The nanobody covered a surface of its target made of exposed strands, the loops beside them and the edge of a short helix, with a mix of hydrophobic and charged side chains. The target was the bacterial molybdopterin synthase sulfur carrier subunit.

Target sequence: MNRTKILFFATLRHQAGVRSTEMDLPEGTTVHQLKQLLIERFPGLDWQVMDHCLASVNQEYCDDETPIPTGAEVAFFPPVSGGSPTIL

Starting nanobody: QVQLQESGGGLVQAGGSLRLSCAGSGRTFDIDAVAWFRQAPGKEREFVSSIGFEEGLKVYRDSVKGRFTIARDNAANAVYLQMNSLKPEDTAVYYCAAALEDEDFYYWGQGTQVTVSS

In silico complex, binder last:
């Protein structure tokens, strides 16, 4: 297990109810997998928002497939767009 | 409501420097983070850098890390992007965007043009 610090910004902080948390993650956990774990732990987080939110690992902007290294700091910011598909 | 105004863009030769400013007004006390994005002609808008206001967390796109520095003025409703060692590939309209704690969208500035000539 790998202790990871997670930071929430802006409305994600309000939805999670905390500014930050720590989790023990399995080795090889990706940012995408972490997002899934967080919505289970924090019911106020909306998957539609989390799926499209911006992420950083150790202060570097990253995509969802990025593996989380040992002792990492992961930060989440709200999505640039709402992430909803356009309805015709 | 938050209003953002970018400034500091212009024409510069490759290797030069510019400092962009993002000045805010309105509900600026509720801003939790500011980010810079850029958009080159025919390309999608891309993330450049961000700063979290409470923790001071700075994030950079890999292609600008070490060349660009984001900073917040502690008295200010302002955020700066110091851009050094500019390359023609940095040519774009630069936008600042503010994220508030109680809303899940960004307030956007109008953009400032940065043109880097070879």
């Amino acid at each position: 297990m790998n202790r990871t610090k997670i930071l929430f910004f802006a409305t994600l902080r309000h939805q999670a109810g905390v500014r930050s948390t720590e989790m023990d993650l399995p080795e090889g956990t990706t940012v995408h997998q972490l997002k899934q774990l967080l919505i289970e732990r924090f019911p106020g987080l909306d998957w539609q928002v989390m799926d499209h939110c911006l992420a950083s690992v150790n202060q570097e902007y990253c995509d969802d497939e990025t593996p989380i290294p040992t002792g990492a700091e992961v930060a989440f910011f709200p999505p640039v767009s709402g992430g909803s598909p356009t309805i015709l | 409501q938050v209003q953002l105004q970018e400034s500091g863009g212009g024409l510069v030769q490759a290797g030069g420097s510019l400092r962009l400013s993002c000045a805010g007004s309105g509900r600026t006390f509720d801003i939790d983070a500011v980010a810079w994005f850029r958009q080159a002609p025919g390309k999608e808008r891309e993330f450049v850098s961000s700063i979290g206001f409470e923790e001071g967390l700075k994030v950079y796109r890999d292609s600008v890390k070490g060349r660009f520095t984001i900073a917040r003025d502690n008295a200010a409703n302002a955020v700066y992007l110091q851009m050094n060692s500019l390359k023609p590939e940095d040519t774009a309209v630069y936008y600042c965007a503010a994220a508030l704690e109680d809303e899940d969208f960004y307030y956007w500035g109008q953009g400032t043009q940065v043109t880097v000539s070879s």

All structures and changes in binding described here were predicted by a computational model, and none was observed experimentally. Residues were numbered sequentially along each chain, without an antibody numbering scheme. Each variant was built on the running best, and every mutation was in the nanobody.

Valine in place of Ala33, in CDR1, outperformed the starting design in silico and became the running best. Both residues rested against the target's Phe77, and the branched valine probably filled the space beside that ring better. The binder's Glu55 lost contact with the target's Phe9, but the variant came out ahead regardless.

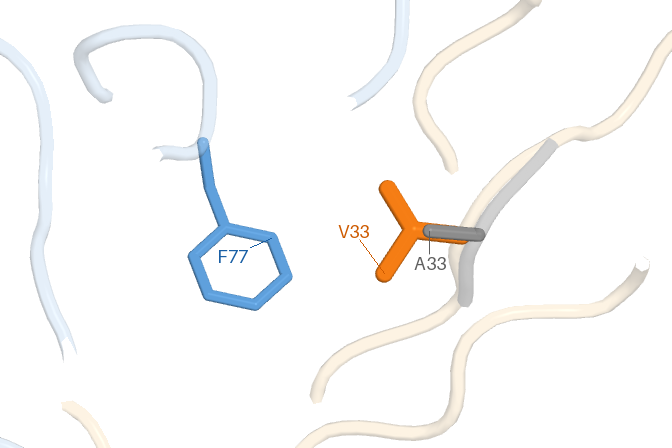
Valine in place of Ala33 beside Phe77, with the old side chain gray, the new one orange and target residues blue. Only one of the repeated predictions is pictured each time, with dashes for its possible hydrogen bonds; the text goes by what most predictions agree on, which may be fewer bonds.

Leucine in place of Glu54, glutamate in place of Leu57 and phenylalanine in place of Tyr106 together underperformed by a wide margin. The model could not place this variant reliably. The original residues had supplied salt bridges to the target's Arg13 and Arg19, contact with its Phe9 and Gln59, and a hydrogen bond to its Pro78 backbone, respectively. No single mutation could be blamed.

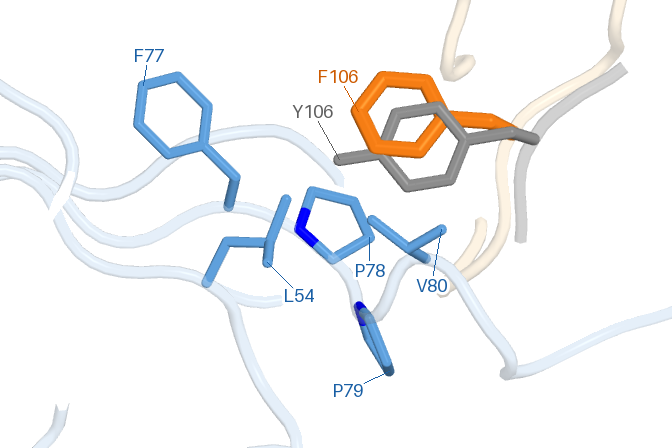
Phenylalanine in place of Tyr106, with the target's Phe77, Pro78, Pro79 and Val80.

Lysine in place of Leu57, in CDR2, greatly underperformed in silico. Leucine had lain against the target's Phe9 and Gln59, whereas lysine reached Leu7 and Phe9 and formed a salt bridge with Glu73. The new ion pair apparently did not repay the cost of putting a charge on a largely hydrophobic patch.

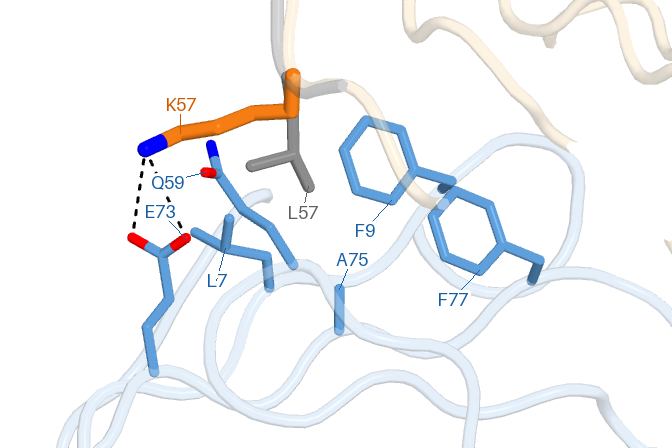
Lysine in place of Leu57, near the target's Leu7, Phe9 and Glu73.

A variant with leucine in place of Glu55, leucine in place of Val59 and serine in place of Asp104 also underperformed heavily, and its binding mode was uncertain. Glu55 had only grazed the target's Arg19, and Asp104 had touched its Thr11 and Gly82. Val59 had been enclosed by the target's Ser56, Gln59, Glu60, Tyr61 and Phe77, so crowding there was a plausible but unproven cause.

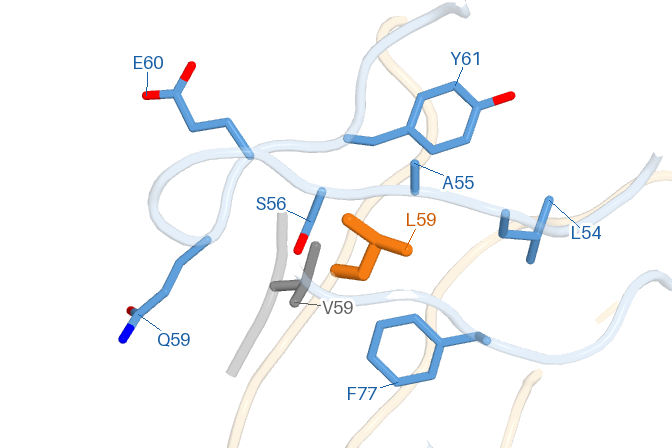
Leucine in place of Val59, among the target's Ser56, Gln59, Glu60, Tyr61 and Phe77.

With phenylalanine in place of Leu100, in CDR3, the design underperformed the running best. Neither side chain did more than skim the target's Ala10 and Thr11, and the binder's Glu55 regained its contact with Phe9. The contacts did not explain the loss.

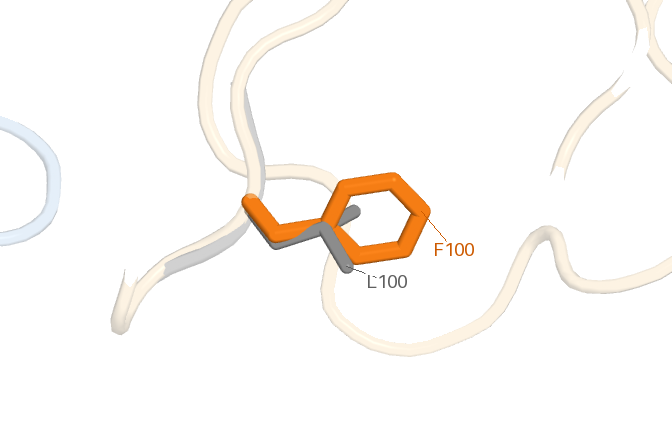
Phenylalanine in place of Leu100, with no target residue near enough to be drawn.

Phenylalanine in place of Leu57, valine in place of Ala99 and serine in place of Asp104 jointly outperformed the running best in silico, and all three were carried forward. Phe57 kept leucine's contacts with the target's Phe9 and Gln59 and spread onto Leu7, Glu73, Ala75 and Phe77, a setting well suited to an aromatic ring. Val99 settled against the target's Ala10, which alanine had hardly reached. Ser104 stayed beside the target's Thr11, and the binder's Glu103 gained a backbone hydrogen bond to that residue. Phe57 changed the contacts most, but its share of the gain was not isolated.

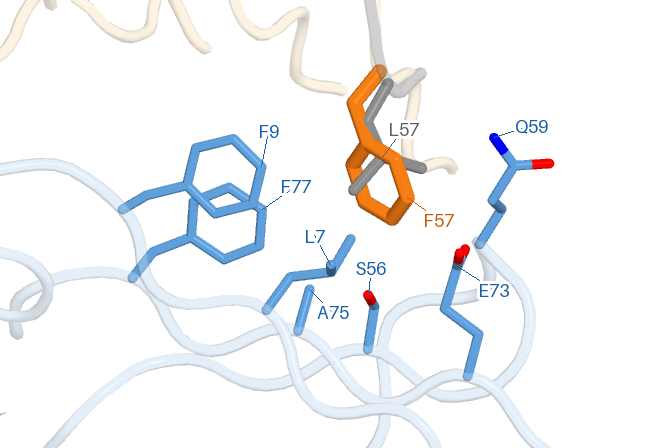
Phenylalanine in place of Leu57, with the target's Leu7, Phe9, Gln59, Glu73, Ala75 and Phe77.

Phenylalanine in place of Tyr106, in CDR3, underperformed as a single mutation. Tyrosine had hydrogen-bonded to the backbone of the target's Pro78 while lying along Pro78, Pro79 and Val80. Phenylalanine kept Pro79 and Val80 but lost Pro78, suggesting that the hydroxyl anchored the ring.

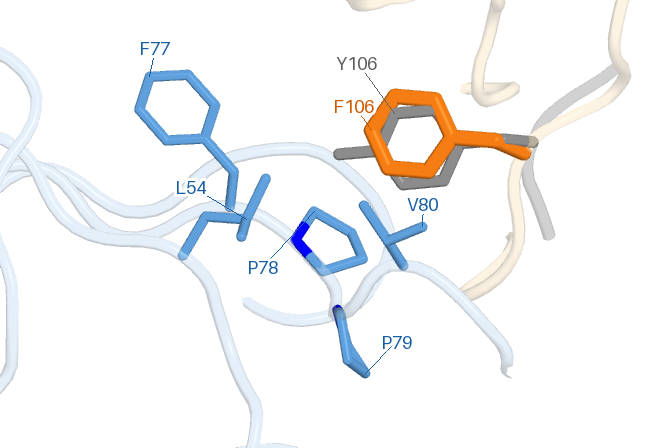
Phenylalanine in place of Tyr106, beside the target's Pro78, Pro79 and Val80.

Combining asparagine in place of Val99, isoleucine in place of Leu100 and glutamine in place of Tyr106 gave a variant that underperformed severely, with no dependable model of the complex. Polar amides replaced the side chains that had covered the target's Ala10 and its Pro78 to Val80 loop, while Leu100 had made little contact. Lost hydrophobic contact was a likely cause, though the mutations could not be separated.

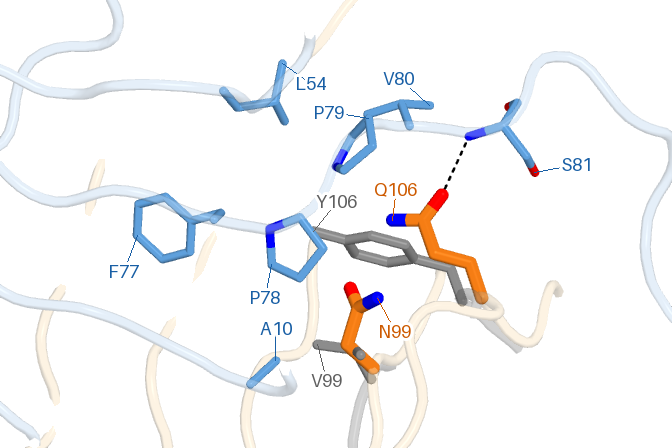
Glutamine in place of Tyr106 and asparagine in place of Val99, near the target's Ala10, Pro78, Pro79 and Val80.

Aspartate in place of Tyr106 strongly underperformed in silico. It found a hydrogen bond to the backbone of the target's Ser81 but gave up all of tyrosine's contacts, and the binder's Glu103 and Ser104 lost their hold on the target's Thr11. A short, charged side chain seemed unable to cover the nonpolar loop or support the neighboring part of CDR3.

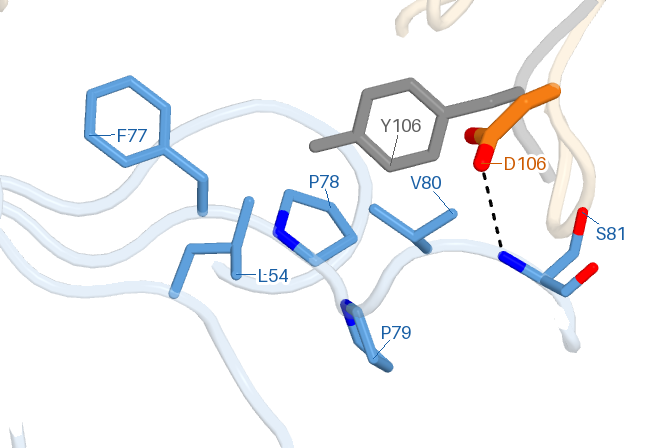
Aspartate in place of Tyr106, with the target's Pro78, Pro79, Val80 and Ser81.

Serine in place of Gly52, in CDR2, outperformed the running best and was kept. Glycine had scarcely reached the target's Phe9, whereas serine sat against it. The binder's Glu55 also gained a salt bridge to Arg19, and its Lys58 a backbone hydrogen bond to the target's Gln59. The small side chain may have both filled a gap and steadied the loop.

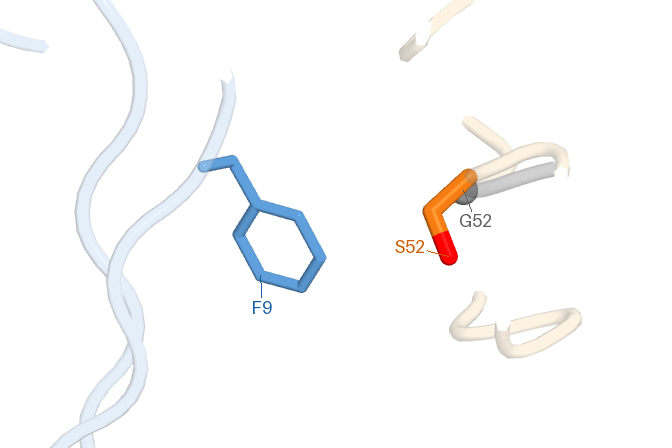
Serine in place of Gly52, next to the target's Phe9.

The variant with glutamine in place of Ser50, also in CDR2, underperformed by a large margin. Glutamine pressed against the target's Phe77, which serine had only brushed, and the binder's Lys58 lost its hydrogen bond to Gln59. The longer polar side chain probably disturbed the fit of CDR2.

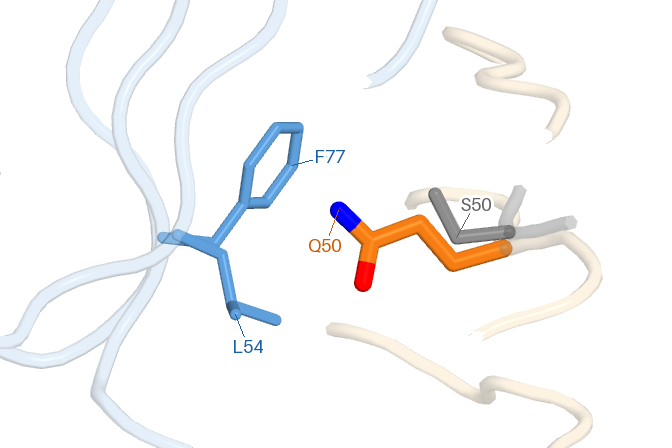
Glutamine in place of Ser50, near the target's Leu54 and Phe77.

Tyrosine in place of Asp32, valine in place of Glu54 and tryptophan in place of Val59 together underperformed drastically, and the model settled on no trustworthy arrangement. Asp32 had bonded to the target's Ala10 backbone and paired with Arg13, while Glu54 had paired with Arg19. The variant removed both acids and put a bulky ring in an enclosed site, and any of these could have contributed.

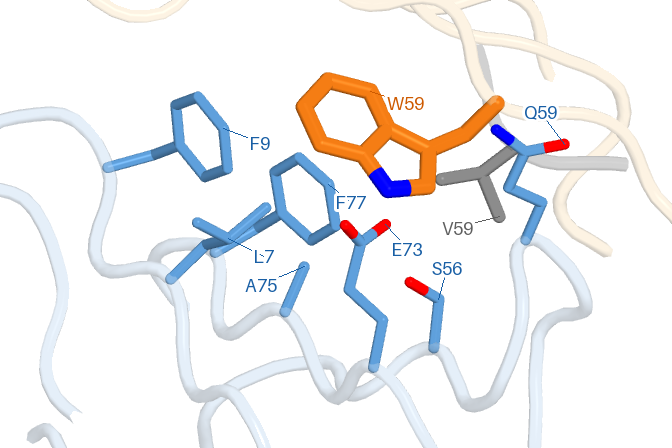
Tryptophan in place of Val59, with the target's Phe9, Ser56, Gln59 and Phe77.

On its own, tyrosine in place of Val59 greatly underperformed in silico. It kept the target's Ser56 and Phe77 but traded Glu60 and Tyr61 for Gln59 and Ala75. The binder's Phe57 lost its contacts with the target's Phe9, Gln59 and Glu73, which suggested that the two rings competed for space.

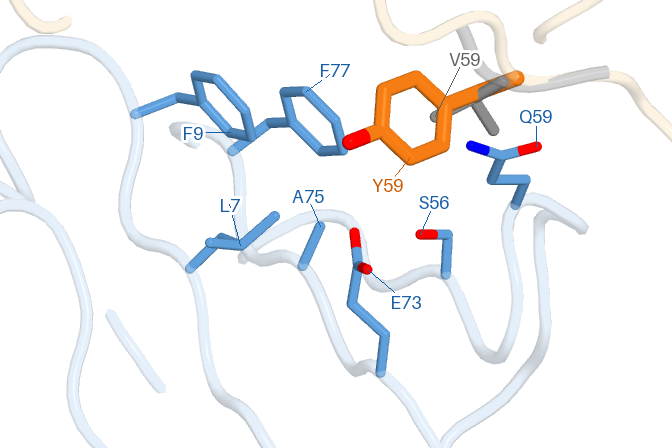
Tyrosine in place of Val59, with the target's Ser56, Gln59, Ala75 and Phe77.

Valine in place of Ser104, in CDR3, performed about level with the running best and was not adopted. It retained serine's contact with the target's Thr11 and added Val49 and Pro79, but the extra contact brought no clear predicted benefit.

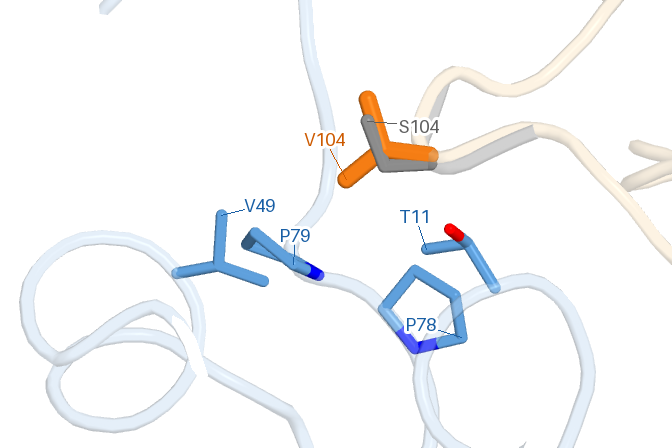
Valine in place of Ser104, with the target's Thr11, Val49 and Pro79.

With tyrosine in place of Ser50, tyrosine in place of Val99 and aspartate in place of Glu101, the design underperformed badly. Tyr50 met the target's Phe77, and Tyr99 extended beyond Ala10 to Thr11 and Pro78. Asp101 exchanged a backbone hydrogen bond with the target's Thr11 for a salt bridge to Arg13 and a backbone hydrogen bond to His14. Meanwhile the binder's Val59 shifted off Phe77 and onto the target's Gln59, which lost its hydrogen bonds to the binder's Lys58 and Tyr60 backbones. The added bulk may have pried CDR2 out of position.

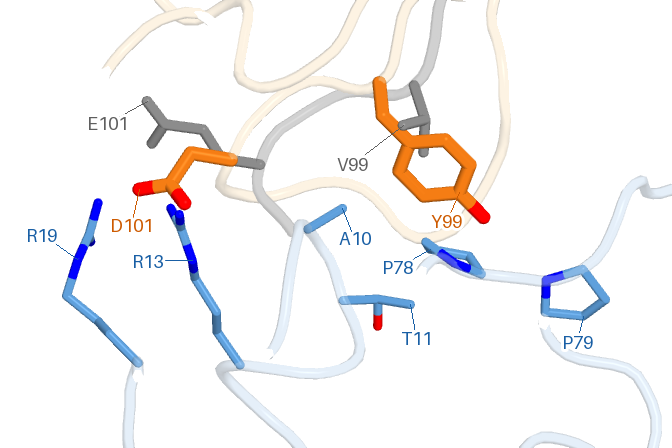
Tyrosine in place of Val99 and aspartate in place of Glu101, near the target's Ala10, Thr11, Arg13 and Pro78.

Asparagine in place of Tyr106 sharply underperformed in silico. It lost the bond to the target's Pro78 and only skirted Pro79, Val80 and Ser81, while the binder's Glu103 and Ser104 again let go of Thr11. Since a neutral amide fared much like aspartate, the missing tyrosine probably mattered more than the charge.

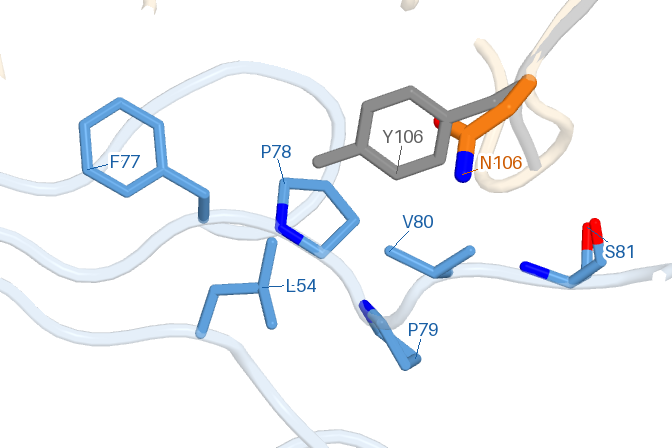
Asparagine in place of Tyr106, with the target's Pro78, Pro79, Val80 and Ser81.

Phenylalanine in place of Tyr106, now in the design carrying Ser52, underperformed again. Of tyrosine's contacts with the target's loop, only Val80 remained. The loss was milder than with aspartate or asparagine, consistent with both ring and hydroxyl contributing.

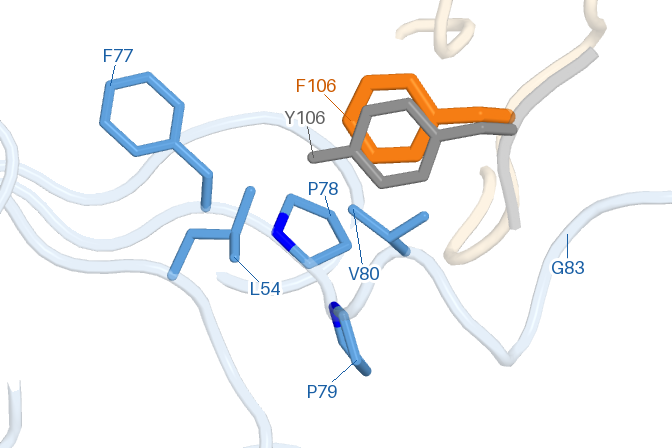
Phenylalanine in place of Tyr106, near the target's Phe77, Pro78, Pro79 and Val80.

Glutamine in place of Glu54, in CDR2, roughly matched the running best in silico and was not retained. The salt bridge to the target's Arg19 became a hydrogen bond. A neutral polar partner appeared sufficient, perhaps because the binder's Glu55 also paired with that arginine.

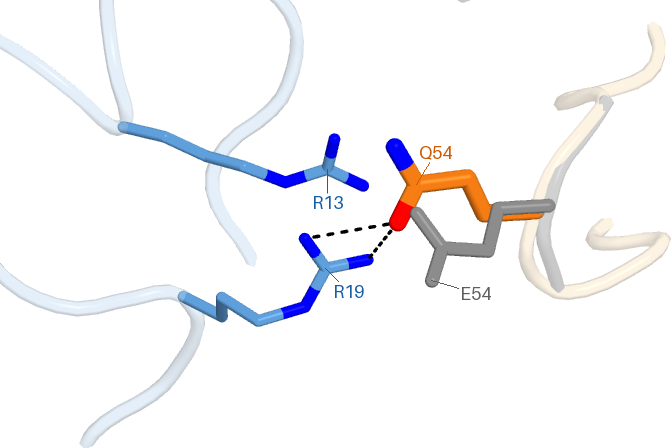
Glutamine in place of Glu54, beside the target's Arg13 and Arg19.

The best design overall carried Val33, Ser52, Phe57, Val99 and Ser104. It far outperformed the starting nanobody in silico, and its interface was predicted with confidence.

Final nanobody: QVQLQESGGGLVQAGGSLRLSCAGSGRTFDIDVVAWFRQAPGKEREFVSSISFEEGFKVYRDSVKGRFTIARDNAANAVYLQMNSLKPEDTAVYYCAAVLEDESFYYWGQGTQVTVSS

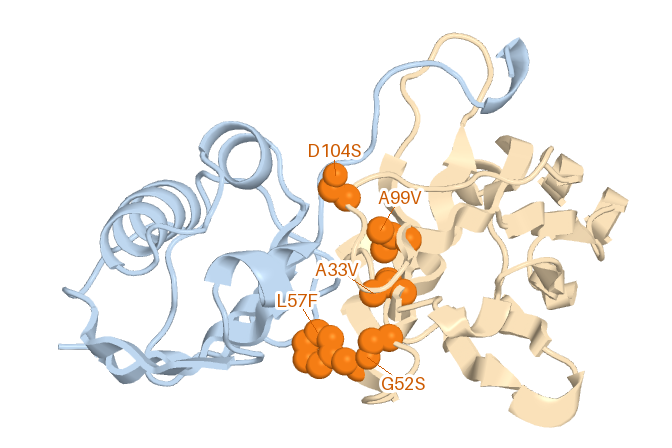
The final complex, with the target pale blue, the binder pale orange and the side chains that differ from the start as orange spheres.

The predictions favored close hydrophobic cover of the target's Leu7, Phe9, Ala75 and Phe77. The binder provided it with valine at 33, compact valine at 59 and phenylalanine at 57, with serine at 52 closing the gap beside Phe9. Phe57 had improved the design only as part of a set with Val99 and Ser104. On the target's Pro78 to Val80 loop, the model preferred tyrosine at binder position 106 to every replacement, apparently for both its ring and its hydroxyl.

Around that core, the favored design set Asp32, Glu54 and Glu55 against the target's Arg13 and Arg19, although glutamine served about as well at 54. It also held backbone hydrogen bonds from Lys58 and Tyr60 to the target's Gln59, and from Glu101 and Glu103 to its Thr11. Binder position 104 accepted serine or valine. The predictions argued against charge at 57, larger side chains at 50 and 59, phenylalanine at 100, short polar residues at 106, and new contacts gained by displacing existing ones.